Scientist: The target is a surface layer protein A domain-containing protein from Lactobacillaceae: MRKTTLVLTTVLATLTIGGGVSAQAATKVPVGMRHAWYQKLKDAKDPEFIKLTKNSIDSGSKAYHTKLKGARLQVIKKSGGWYQIGARGITNPTYKLKKLKIGGTKRTVLLKKYSKSSHYASVYLKGKKTVLPLANAEYFLK

The starting antibody Fv, numbered sequentially along its heavy (H:) and light (L:) chains, is: VH: QVQLQESGPGLVKPSQTLSLTCSFSGFSLSTDYVSVGWIRQPSGKGLEWLAHINDEDEKVYNPSLKSRLTISKDTSKNQVSLKITSVTAADTAVYFCAHSAFMGAILTYWGQGTLVTVSS VL: DIQMTQSTSSLSASVGDRVTITCRASQSVRDKLNWYQQKPGKAVKLLIYYGDNLFSGVPSRFSGSGSGTDYTLTISSLQQEDFATYFCQQTYRVPFTFGQGTKLEIK

Modelled complex:
């Protein structure tokens, strides 16, 4: 005879049960990714960029880009060296560093992948002026 | 809960300026990292993206319409406005505003739309 | 401008059917491809973003797939409330263009 009444729960608050962000510790942008990265194709008038710092991302093009920093930014380490980086509450693109031969030169590139089912990642280079050959603009993921 | 509602004049004469207002709740264009966009749909036709404005007052326009469009916000009133100058019958459409998710022009929540007819 | 083509303008199906709607871009949109549902008199709803990510609150019978230029929306078991018009949209390059729509009708 010691039943505590648990009559009323805010059942609508159950939306928070399955909807929380990862319970894992917050991760920061990896040191090697903390640069300005560009996809300057030969004929691009407004090259796409990704600018990463420890706790911020600014990505898009001059005509249209978005910025996140501080508490608004979520960084989640995934398998295989991939990181999800972006806003809380959505599934964000994943990013990975890789060394590739581009135009005969071995370069560290940033790979960006939007979709889990995609067989390609977009390739970005350090340096605003380095032209990326169209054949190297995407990297095939086996 | 995010909600958006369009209001407009209903009927506009050719050559005049069409003014539209988007009133919203459940987010802030001063404290949230979001944007509000305008899309239109002529009767029986597809959707056409017009413009976006974000929390930092950065504006993007559809290049084919840029000379006729002005987008603005009033963050204290939770409103975004669109003006279209020199309207013709081709501007007759249902006009939608939409909340756009961060990292692109993902139109996460839409208003129900308002019909604007351009007619003499 | 990137053209988005939905080759089927109208599609008839029955409740319980598996339905696939296709969308083709005139150039690669790098998986920046979204799907929307439109019903008369109602607000448009986001279903899928970035090719295959299900938006919050969208039933799991909806799924997206594809890459590059070719994308699909699948409804695994059609429900009465799924009869609507479906649009794809690319958000890779300004202007952010839509397909012309595929109307899903009751058979």
């Amino acid at each position: 005879m010691r039943k505590t009444t648990l009559v009323l729960t805010t059942v609508l608050a159950t939306l928070t049960i399955g909807g929380g962000v990862s319970a894992q510790a917050a991760t920061k942008v990896p040191v090697g990714m903390r640069h300005a990265w560009y996809q300057k194709l030969k004929d691009a008038k407004d090259p796409e960029f990704i600018k990463l710092t420890k706790n911020s991302i600014d990505s898009g093009s001059k005509a249209y880009h978005t910025k996140l920093k501080g508490a608004r930014l979520q960084v989640i380490k995934k398998s295989g060296g991939w990181y999800q980086i972006g806003a809380r509450g959505i599934t964000n693109p994943t990013y990975k560093l890789k060394k590739l031969k581009i135009g005969g030169t071995k370069r560290t590139v940033l790979l960006k992948k939007y979709s889990k089912s995609s067989h390609y990642a977009s390739v970005y280079l350090k340096g605003k002026k380095t032209v990326l050959p169209l054949a190297n603009a995407e990297y095939f993921l086996k | 809960q995010v909600q958006l509602q369009e209001s407009g004049p209903g009927l506009v004469k050719p050559s005049q300026t069409l003014s539209l207002t988007c009133s919203f709740s459940g987010f802030s264009l001063s404290t949230d990292y979001v944007s509000v966009g305008w899309i239109r749909q002529p009767s029986g036709k597809g959707l056409e993206w017009l413009a976006h404005i974000n929390d930092e007052d950065e504006k993007v326009y559809n290049p084919s319409l840029k000379s006729r469009l002005t987008i603005s916000k009033d963050t204290s009133k939770n409103q975004v406005s669109l003006k279209i100058t020199s309207v013709t019958a081709a501007d007759t459409a249902v006009y939608f505003c939409a909340h756009s998710a961060f990292m692109g022009a993902i139109l996460t929540y839409w208003g129900q739309g308002t019909l604007v007819t351009v007619s003499s | 401008d990137i053209q988005m083509t939905q080759s089927t303008s109208s599609l008839s199906a029955s409740v319980g059917d598996r339905v696939t709607i296709t969308c083709r871009a005139s150039q690669s949109v790098r998986d920046k491809l979204n799907w929307y549902q439109q019903k008369p008199g109602k607000a448009v709803k986001l279903l899928i973003y970035y090719g295959d990510n299900l938006f919050s609150g969208v039933p799991s019978r909806f799924s997206g797939s594809g890459s590059g230029t070719d994308y699909t929306l699948t409804i695994s078991s059609l429900q009465q409330e799924d009869f609507a018009t479906y649009f794809c949209q690319q958000t890779y390059r300004v202007p952010f263009t839509f397909g012309q729509g595929t109307k899903l009708e009751i058979k």

Colleague: All structures and binding effects here are predictions, not experimental findings.

Scientist: Round 1 makes L:S28A and L:Y49Q. L:Ser28 grazes the target's Glu138, while L:Tyr49 rests on target Ile90 and hydrogen-bonds to the Thr91 backbone (target residues carry no prefix). Is this an upgrade over the start?

Colleague: No, it's a large predicted downgrade, so the start remains the running best. The variant has no reliable pose. Losing the tyrosine's packing and hydrogen bond probably matters more than losing the serine.

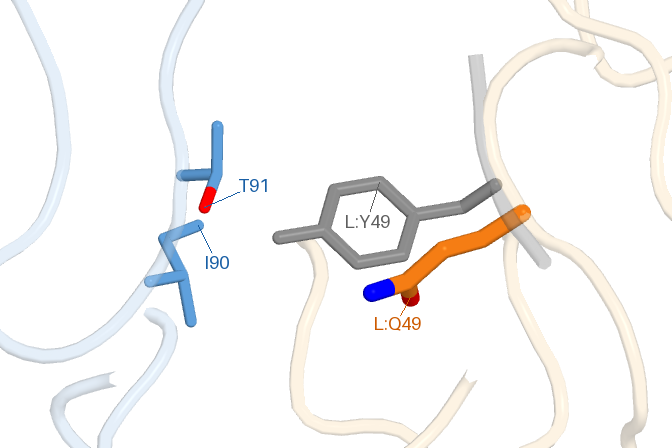
L:Y49Q near target Ile90 and Thr91, with the old side chain gray, the new one orange and target residues blue. Throughout, dashed lines are the polar contacts of just the one model drawn; the text goes by what most predictions agree on, which may be fewer bonds.

Scientist: Round 2 pairs H:E58R with L:N53Q. H:Glu58 forms a salt bridge with Lys67, and L:Asn53 lies against Thr91. Does the pair reduce affinity?

Colleague: Yes, predicted affinity falls. The new contacts are uncertain, but arginine would put a positive charge beside Lys67, plausibly turning attraction into repulsion.

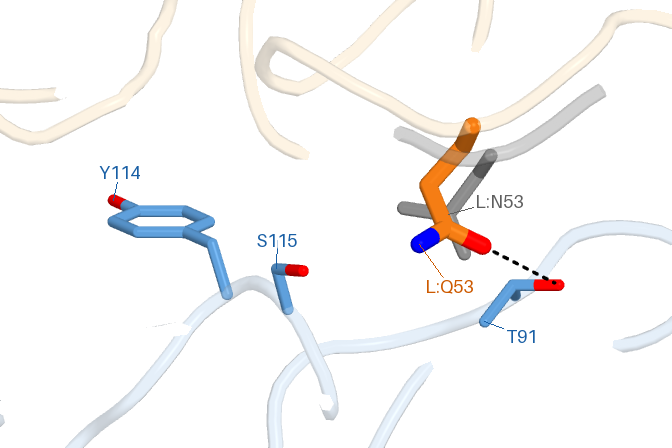
L:N53Q near target Thr91, Tyr114 and Ser115.

Scientist: Round 3 tries H:Y33A and L:Y49M. H:Tyr33 touches Leu68 and Arg72 and hydrogen-bonds to the Lys67 backbone, while L:Tyr49 holds Ile90 and Thr91. Is the change favourable?

Colleague: No, it's modelled as highly unfavourable, with no dependable pose. Two aromatic contacts go at once, and methionine cannot replace the hydroxyl's bond to Thr91. Either loss could contribute.

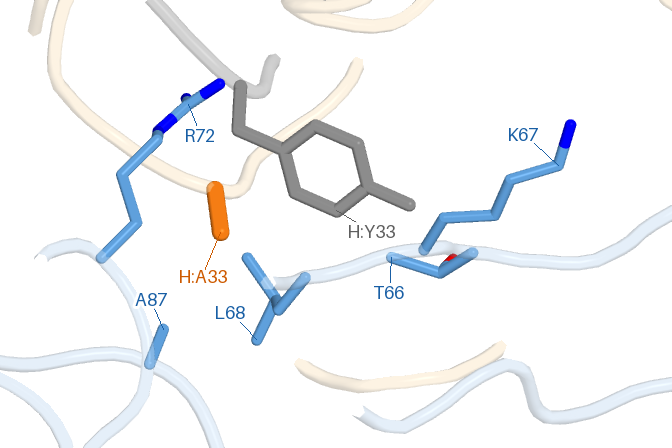
H:Y33A near target Lys67, Leu68 and Arg72.

Scientist: Round 4 combines H:E56D and H:F102L. H:Glu56 has no lasting contact, whereas H:Phe102, in CDR-H3, sits against Thr66, Leu68 and Ala87. Is this an upgrade?

Colleague: No, it's a predicted downgrade. The binder can't be placed with confidence, though leucine may fit that patch less well than a flat ring.

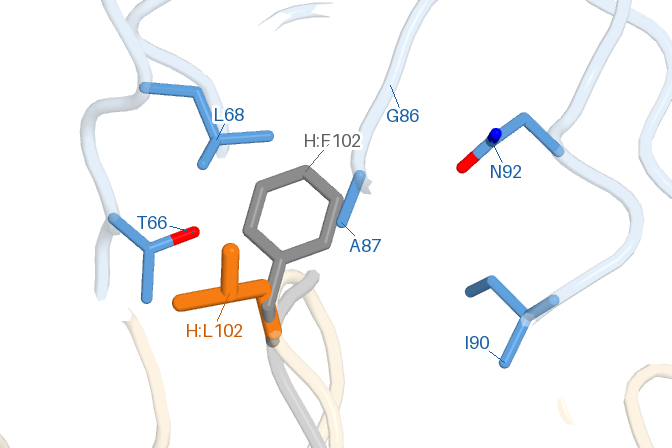
H:F102L near target Thr66, Leu68 and Ala87.

Scientist: Round 5 puts L:R30Y and L:K32F into CDR-L1. L:Arg30 hydrogen-bonds to Gln39 and salt-bridges to Glu138. L:Lys32 salt-bridges to Glu48 and both touches and hydrogen-bonds to Tyr114, although positive Lys112 is close. Do these reduce affinity?

Colleague: Yes, computed affinity drops sharply, and no clear pose emerges. Neutral rings cannot form either salt bridge, which is a likely cost.

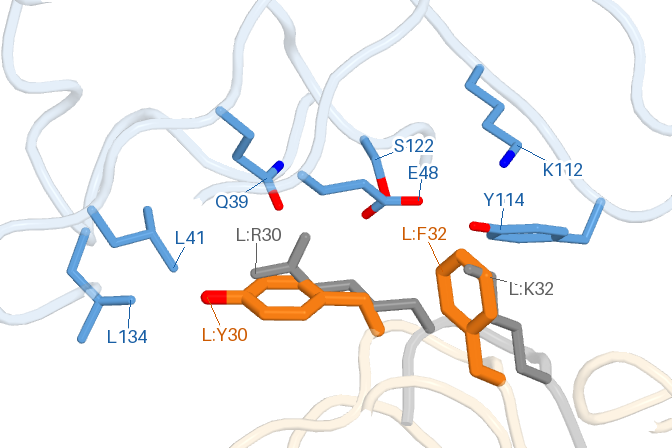
L:R30Y and L:K32F near target Gln39, Glu48, Lys112 and Tyr114.

Scientist: Round 6 makes H:Y33G and H:M103L. H:Tyr33 contacts Lys67, Leu68 and Arg72, while H:Met103 only brushes Ser59 and Thr66. Could you say whether that's favourable?

Colleague: Yes, it's predicted to be favourable and becomes the running best. H:Gly33 makes a backbone-to-backbone hydrogen bond with Lys67, and H:Leu103 meets Ile57. H:Thr31 now touches Arg72, while H:Asp32 touches Lys69 and bonds to Arg72 through its backbone. Glycine may let CDR-H1 settle closer, and leucine suits a nonpolar neighbour, but their contributions can't be separated.

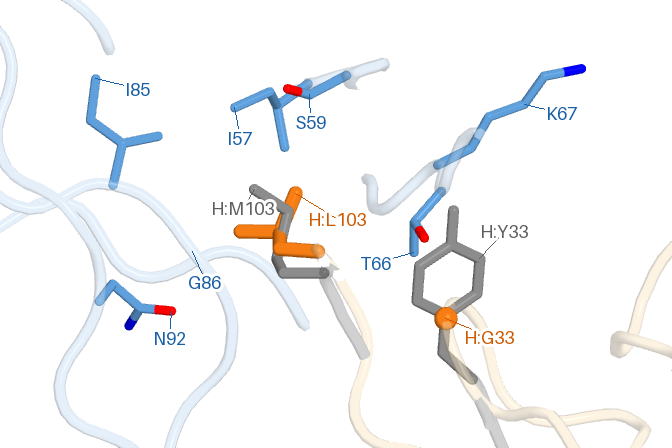
H:M103L and H:Y33G near target Ile57, Thr66 and Lys67.

Scientist: Round 7 adds L:Y49F and L:N53R. Both old residues lean on Thr91, and the tyrosine also touches Ile90 and bonds to the Thr91 backbone. Is this an upgrade over the running best?

Colleague: No, it's a large computed downgrade, without a trustworthy pose. Phenylalanine keeps the ring but lacks the bonding hydroxyl. That loss, or arginine's bulk and charge, could be responsible.

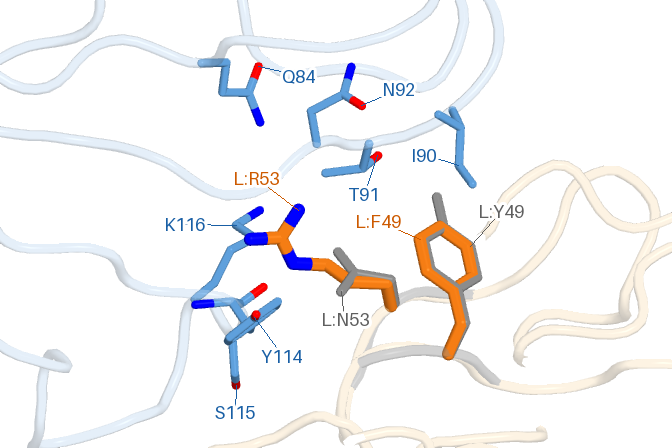
L:Y49F and L:N53R, overlaid on the earlier design's pose, near target Ile90 and Thr91.

Scientist: Round 8 has H:S100G and H:F102L. H:Ser100 makes no consistent contact, and H:Phe102 now rests on Ala87 and Ile90. Does this reduce affinity?

Colleague: Yes, predicted affinity falls steeply, and the contacts are unresolved. Leucine may again be a poor fit, while glycine could loosen the loop.

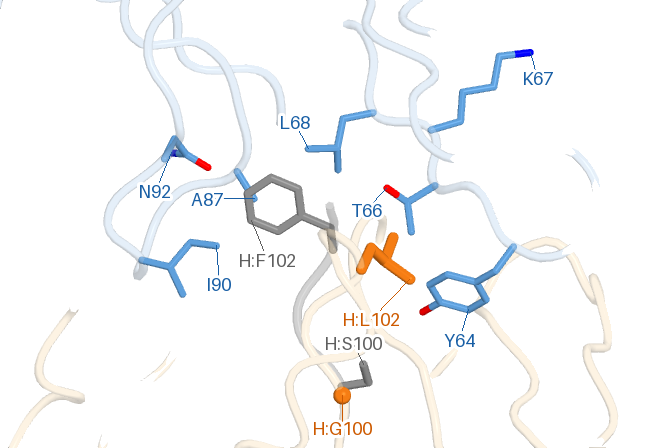
H:F102L and H:S100G near target Thr66, Ala87 and Ile90.

Scientist: Round 9 tries H:L103M and L:K32H. H:Leu103 touches Ile57, and L:Lys32 engages Glu48 and Tyr114. Is that favourable?

Colleague: No, it's modelled as unfavourable. H:Met103 reaches Ile57 and Thr66, and L:His32 keeps the Tyr114 contacts, but the Glu48 salt bridge disappears and L:Tyr49 leaves Ile90. The bridge may be worth more than any relief from repulsion by Lys112.

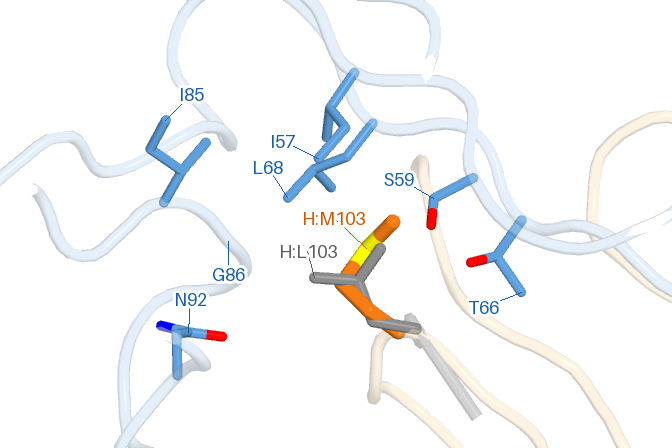
H:L103M near target Ile57, Thr66 and Leu68.

Scientist: Round 10 makes H:F102G and L:R30I. The phenylalanine covers Ala87 and Ile90, and the arginine pairs with Gln39 and Glu138. Is this an upgrade?

Colleague: Yes, it's a predicted upgrade, and both mutations carry forward. L:Ile30 lies against Tyr114, H:Gly102 only skims Thr66, Ala87 and Ile90, and H:Asp32 gains a hydrogen bond to the Lys69 backbone. The new nonpolar packing and bond may outweigh the losses, so glycine itself need not be helping.

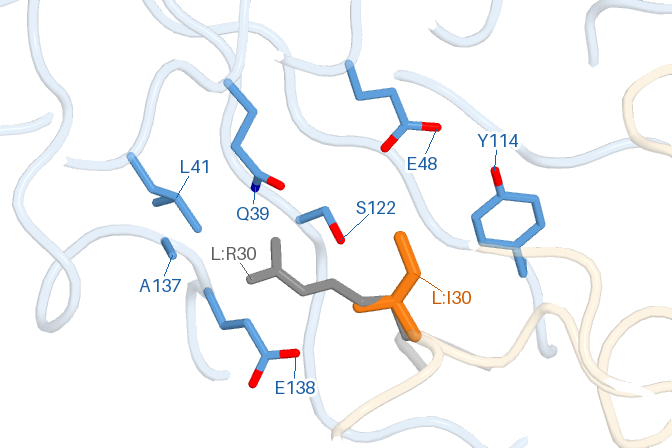
L:R30I near target Gln39, Tyr114 and Glu138.

Scientist: Round 11 pairs H:N54G with H:L103V. H:Asn54 grazes His65, while H:Leu103 now spans Ile57, Thr66 and Leu68. Does the pair reduce affinity?

Colleague: Yes, expected affinity is much lower. H:Gly54 has no stable contact and H:Val103 retains only Leu68, although H:Glu56 gains a salt bridge to Lys69. Valine is probably too short to fill the patch, and glycine may also unsettle CDR-H2.

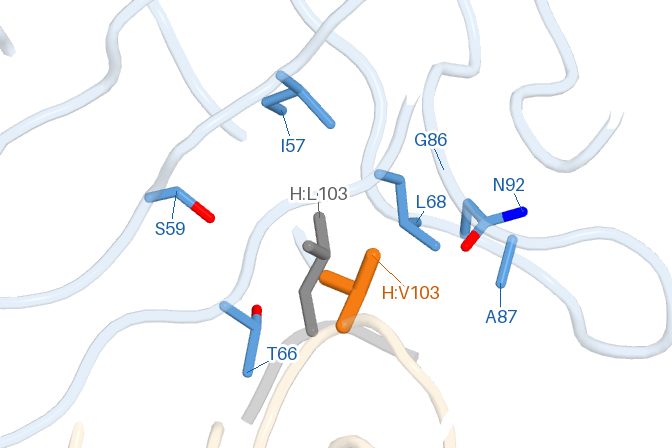
H:L103V near target Ile57, Thr66 and Leu68.

Scientist: Round 12 combines H:D32N and H:N54F. H:Asp32 touches Leu68, Lys69 and Arg72, with hydrogen bonds to the latter two, and H:Asn54 just reaches His65. Is the change favourable?

Colleague: No, it's predicted to be strongly unfavourable. H:Asn32 keeps only Leu68 and the bond to the Lys69 backbone. H:Phe54 meets Tyr64 and the H:Ala105 backbone bonds to it, but H:His52 loses it. Removing a negative charge beside two basic residues may hurt, as may crowding around Tyr64.

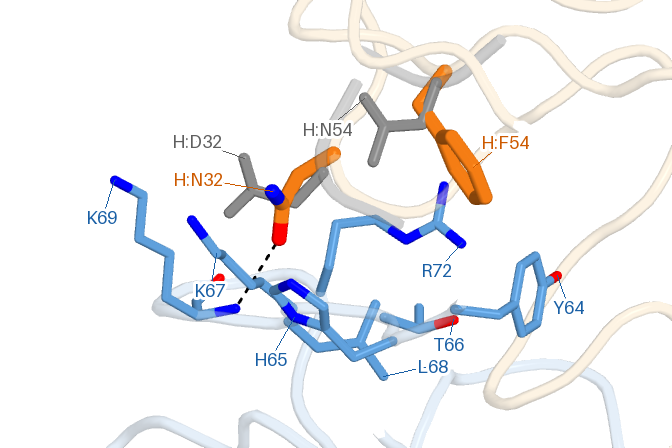
H:D32N and H:N54F near target Tyr64, Lys69 and Arg72.

Scientist: Round 13 makes H:H52M and H:G102F. H:His52 sits against Tyr64, and H:Gly102 hardly reaches Thr66, Ala87 and Ile90. Is this an upgrade?

Colleague: Yes, it's a large predicted upgrade and the new running best. H:Met52 keeps Tyr64, and H:Phe102 covers Ala87, Gly89 and Ile90. The H:Ala101 backbone bonds to Arg72 and L:Tyr50 reaches Ile90, though H:Asp32 loses its packing with Arg72, as does L:Tyr49 with Thr91. The ring probably fills space that glycine leaves empty, but flexible methionine may share the credit.

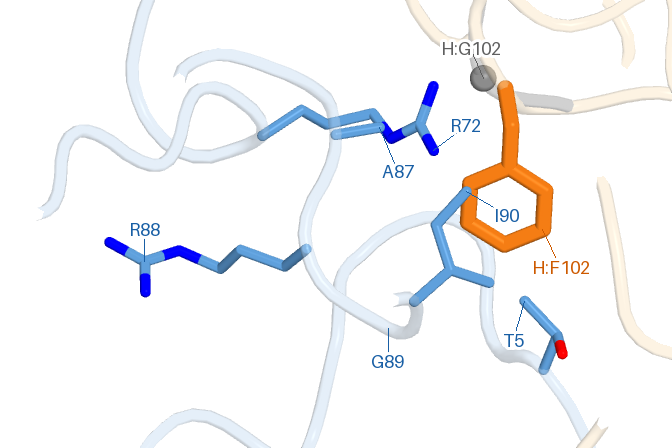
H:G102F near target Ala87, Gly89 and Ile90.

Scientist: Round 14 tries H:F102I and L:Y49W, replacing the ring on Ala87, Gly89 and Ile90 and the tyrosine at Ile90 and Thr91. Does that reduce affinity?

Colleague: Yes, modelled affinity falls a long way, with no settled pose. Branched isoleucine may cover the patch poorly, and tryptophan is bulkier than tyrosine and lacks its hydroxyl.

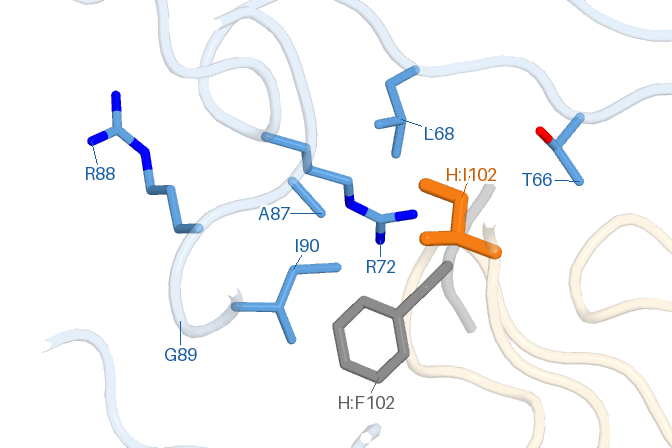
H:F102I near target Ala87, Gly89 and Ile90.

Scientist: Round 15 has H:F102G and L:K32Q. H:Phe102 covers that same patch, and L:Lys32 holds Glu48 and Tyr114. Is this favourable?

Colleague: No, it's computed to be very unfavourable. H:Gly102 merely brushes Thr66, and L:Gln32 keeps Tyr114 but offers Glu48 only a hydrogen bond. H:Ala101 loses Arg72 and L:Tyr50 loses Ile90, while H:Asp32 and L:Tyr49 regain some packing. Since the same glycine appears in round 10's gain, the lost salt bridge or the different background probably matters.

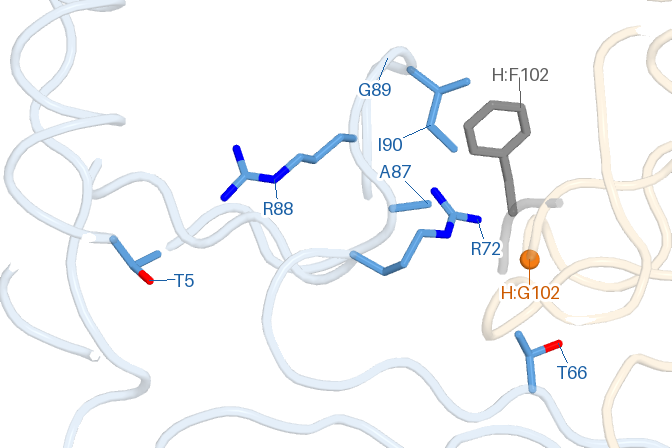
H:F102G near target Thr66, Ala87 and Ile90.

Scientist: Round 16 makes H:S35A and L:Y92F. H:Ser35 hydrogen-bonds to Tyr64, and L:Tyr92 rests against Glu48. Is this an upgrade?

Colleague: No, it's a large predicted downgrade. Both new residues scarcely reach those partners. H:Ala101 also loses Arg72, H:Phe102 loses Gly89 and L:Tyr49 loses Ile90, suggesting that one or both hydroxyls help position the wider interface.

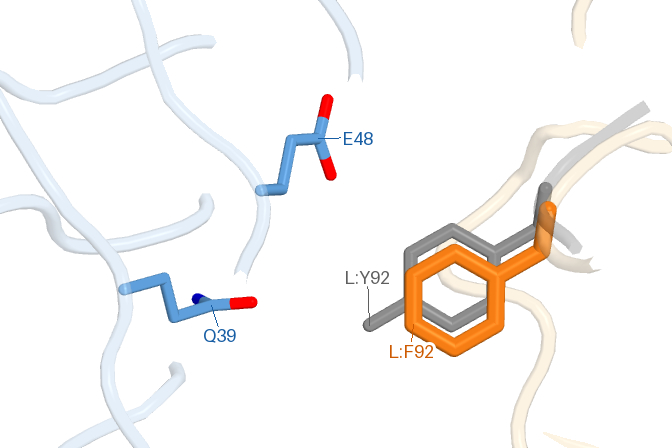
L:Y92F near target Gln39 and Glu48.

Scientist: Which design ranks best overall?

Colleague: The round 13 design, predicted to bind far better than the start. It carries H:Y33G, H:H52M, H:M103L and L:R30I: VH: QVQLQESGPGLVKPSQTLSLTCSFSGFSLSTDGVSVGWIRQPSGKGLEWLAMINDEDEKVYNPSLKSRLTISKDTSKNQVSLKITSVTAADTAVYFCAHSAFLGAILTYWGQGTLVTVSS VL: DIQMTQSTSSLSASVGDRVTITCRASQSVIDKLNWYQQKPGKAVKLLIYYGDNLFSGVPSRFSGSGSGTDYTLTISSLQQEDFATYFCQQTYRVPFTFGQGTKLEIK

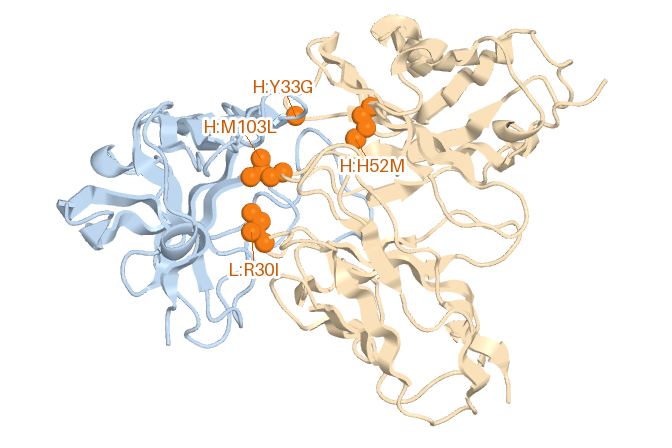
The final complex, with the target pale blue, the binder pale orange and side chains that differ from the start as orange spheres.

Scientist: What does this target want from a binder?

Colleague: The predictions favour nonpolar coverage from CDR-H3, with H:Phe102 over Ala87, Gly89 and Ile90, and H:Leu103 against Thr66 and Leu68. Small H:Gly33 and acidic H:Asp32 suit the basic stretch from Lys67 to Arg72. Tyr64 takes a hydrogen bond from H:Ser35 amid nonpolar H:Met52, H:Val60, H:Ala105 and L:Phe96.

On the light chain, they favour positive L:Lys32 and aromatic L:Tyr92 at Glu48, L:Tyr49 with its ring on Ile90 and its hydroxyl at Thr91, and L:Tyr50 across Ile90, Pro93 and Tyr114. L:Arg30's salt bridge appears dispensable.

Because the mutations come in pairs, individual effects remain inferences. Still, the predictions argue against replacing L:Tyr49, neutralising L:Lys32 or H:Asp32, reversing H:Glu58's charge, swapping H:Phe102 for a branched side chain, shortening H:Leu103, or removing the hydroxyls of H:Ser35 and L:Tyr92 together.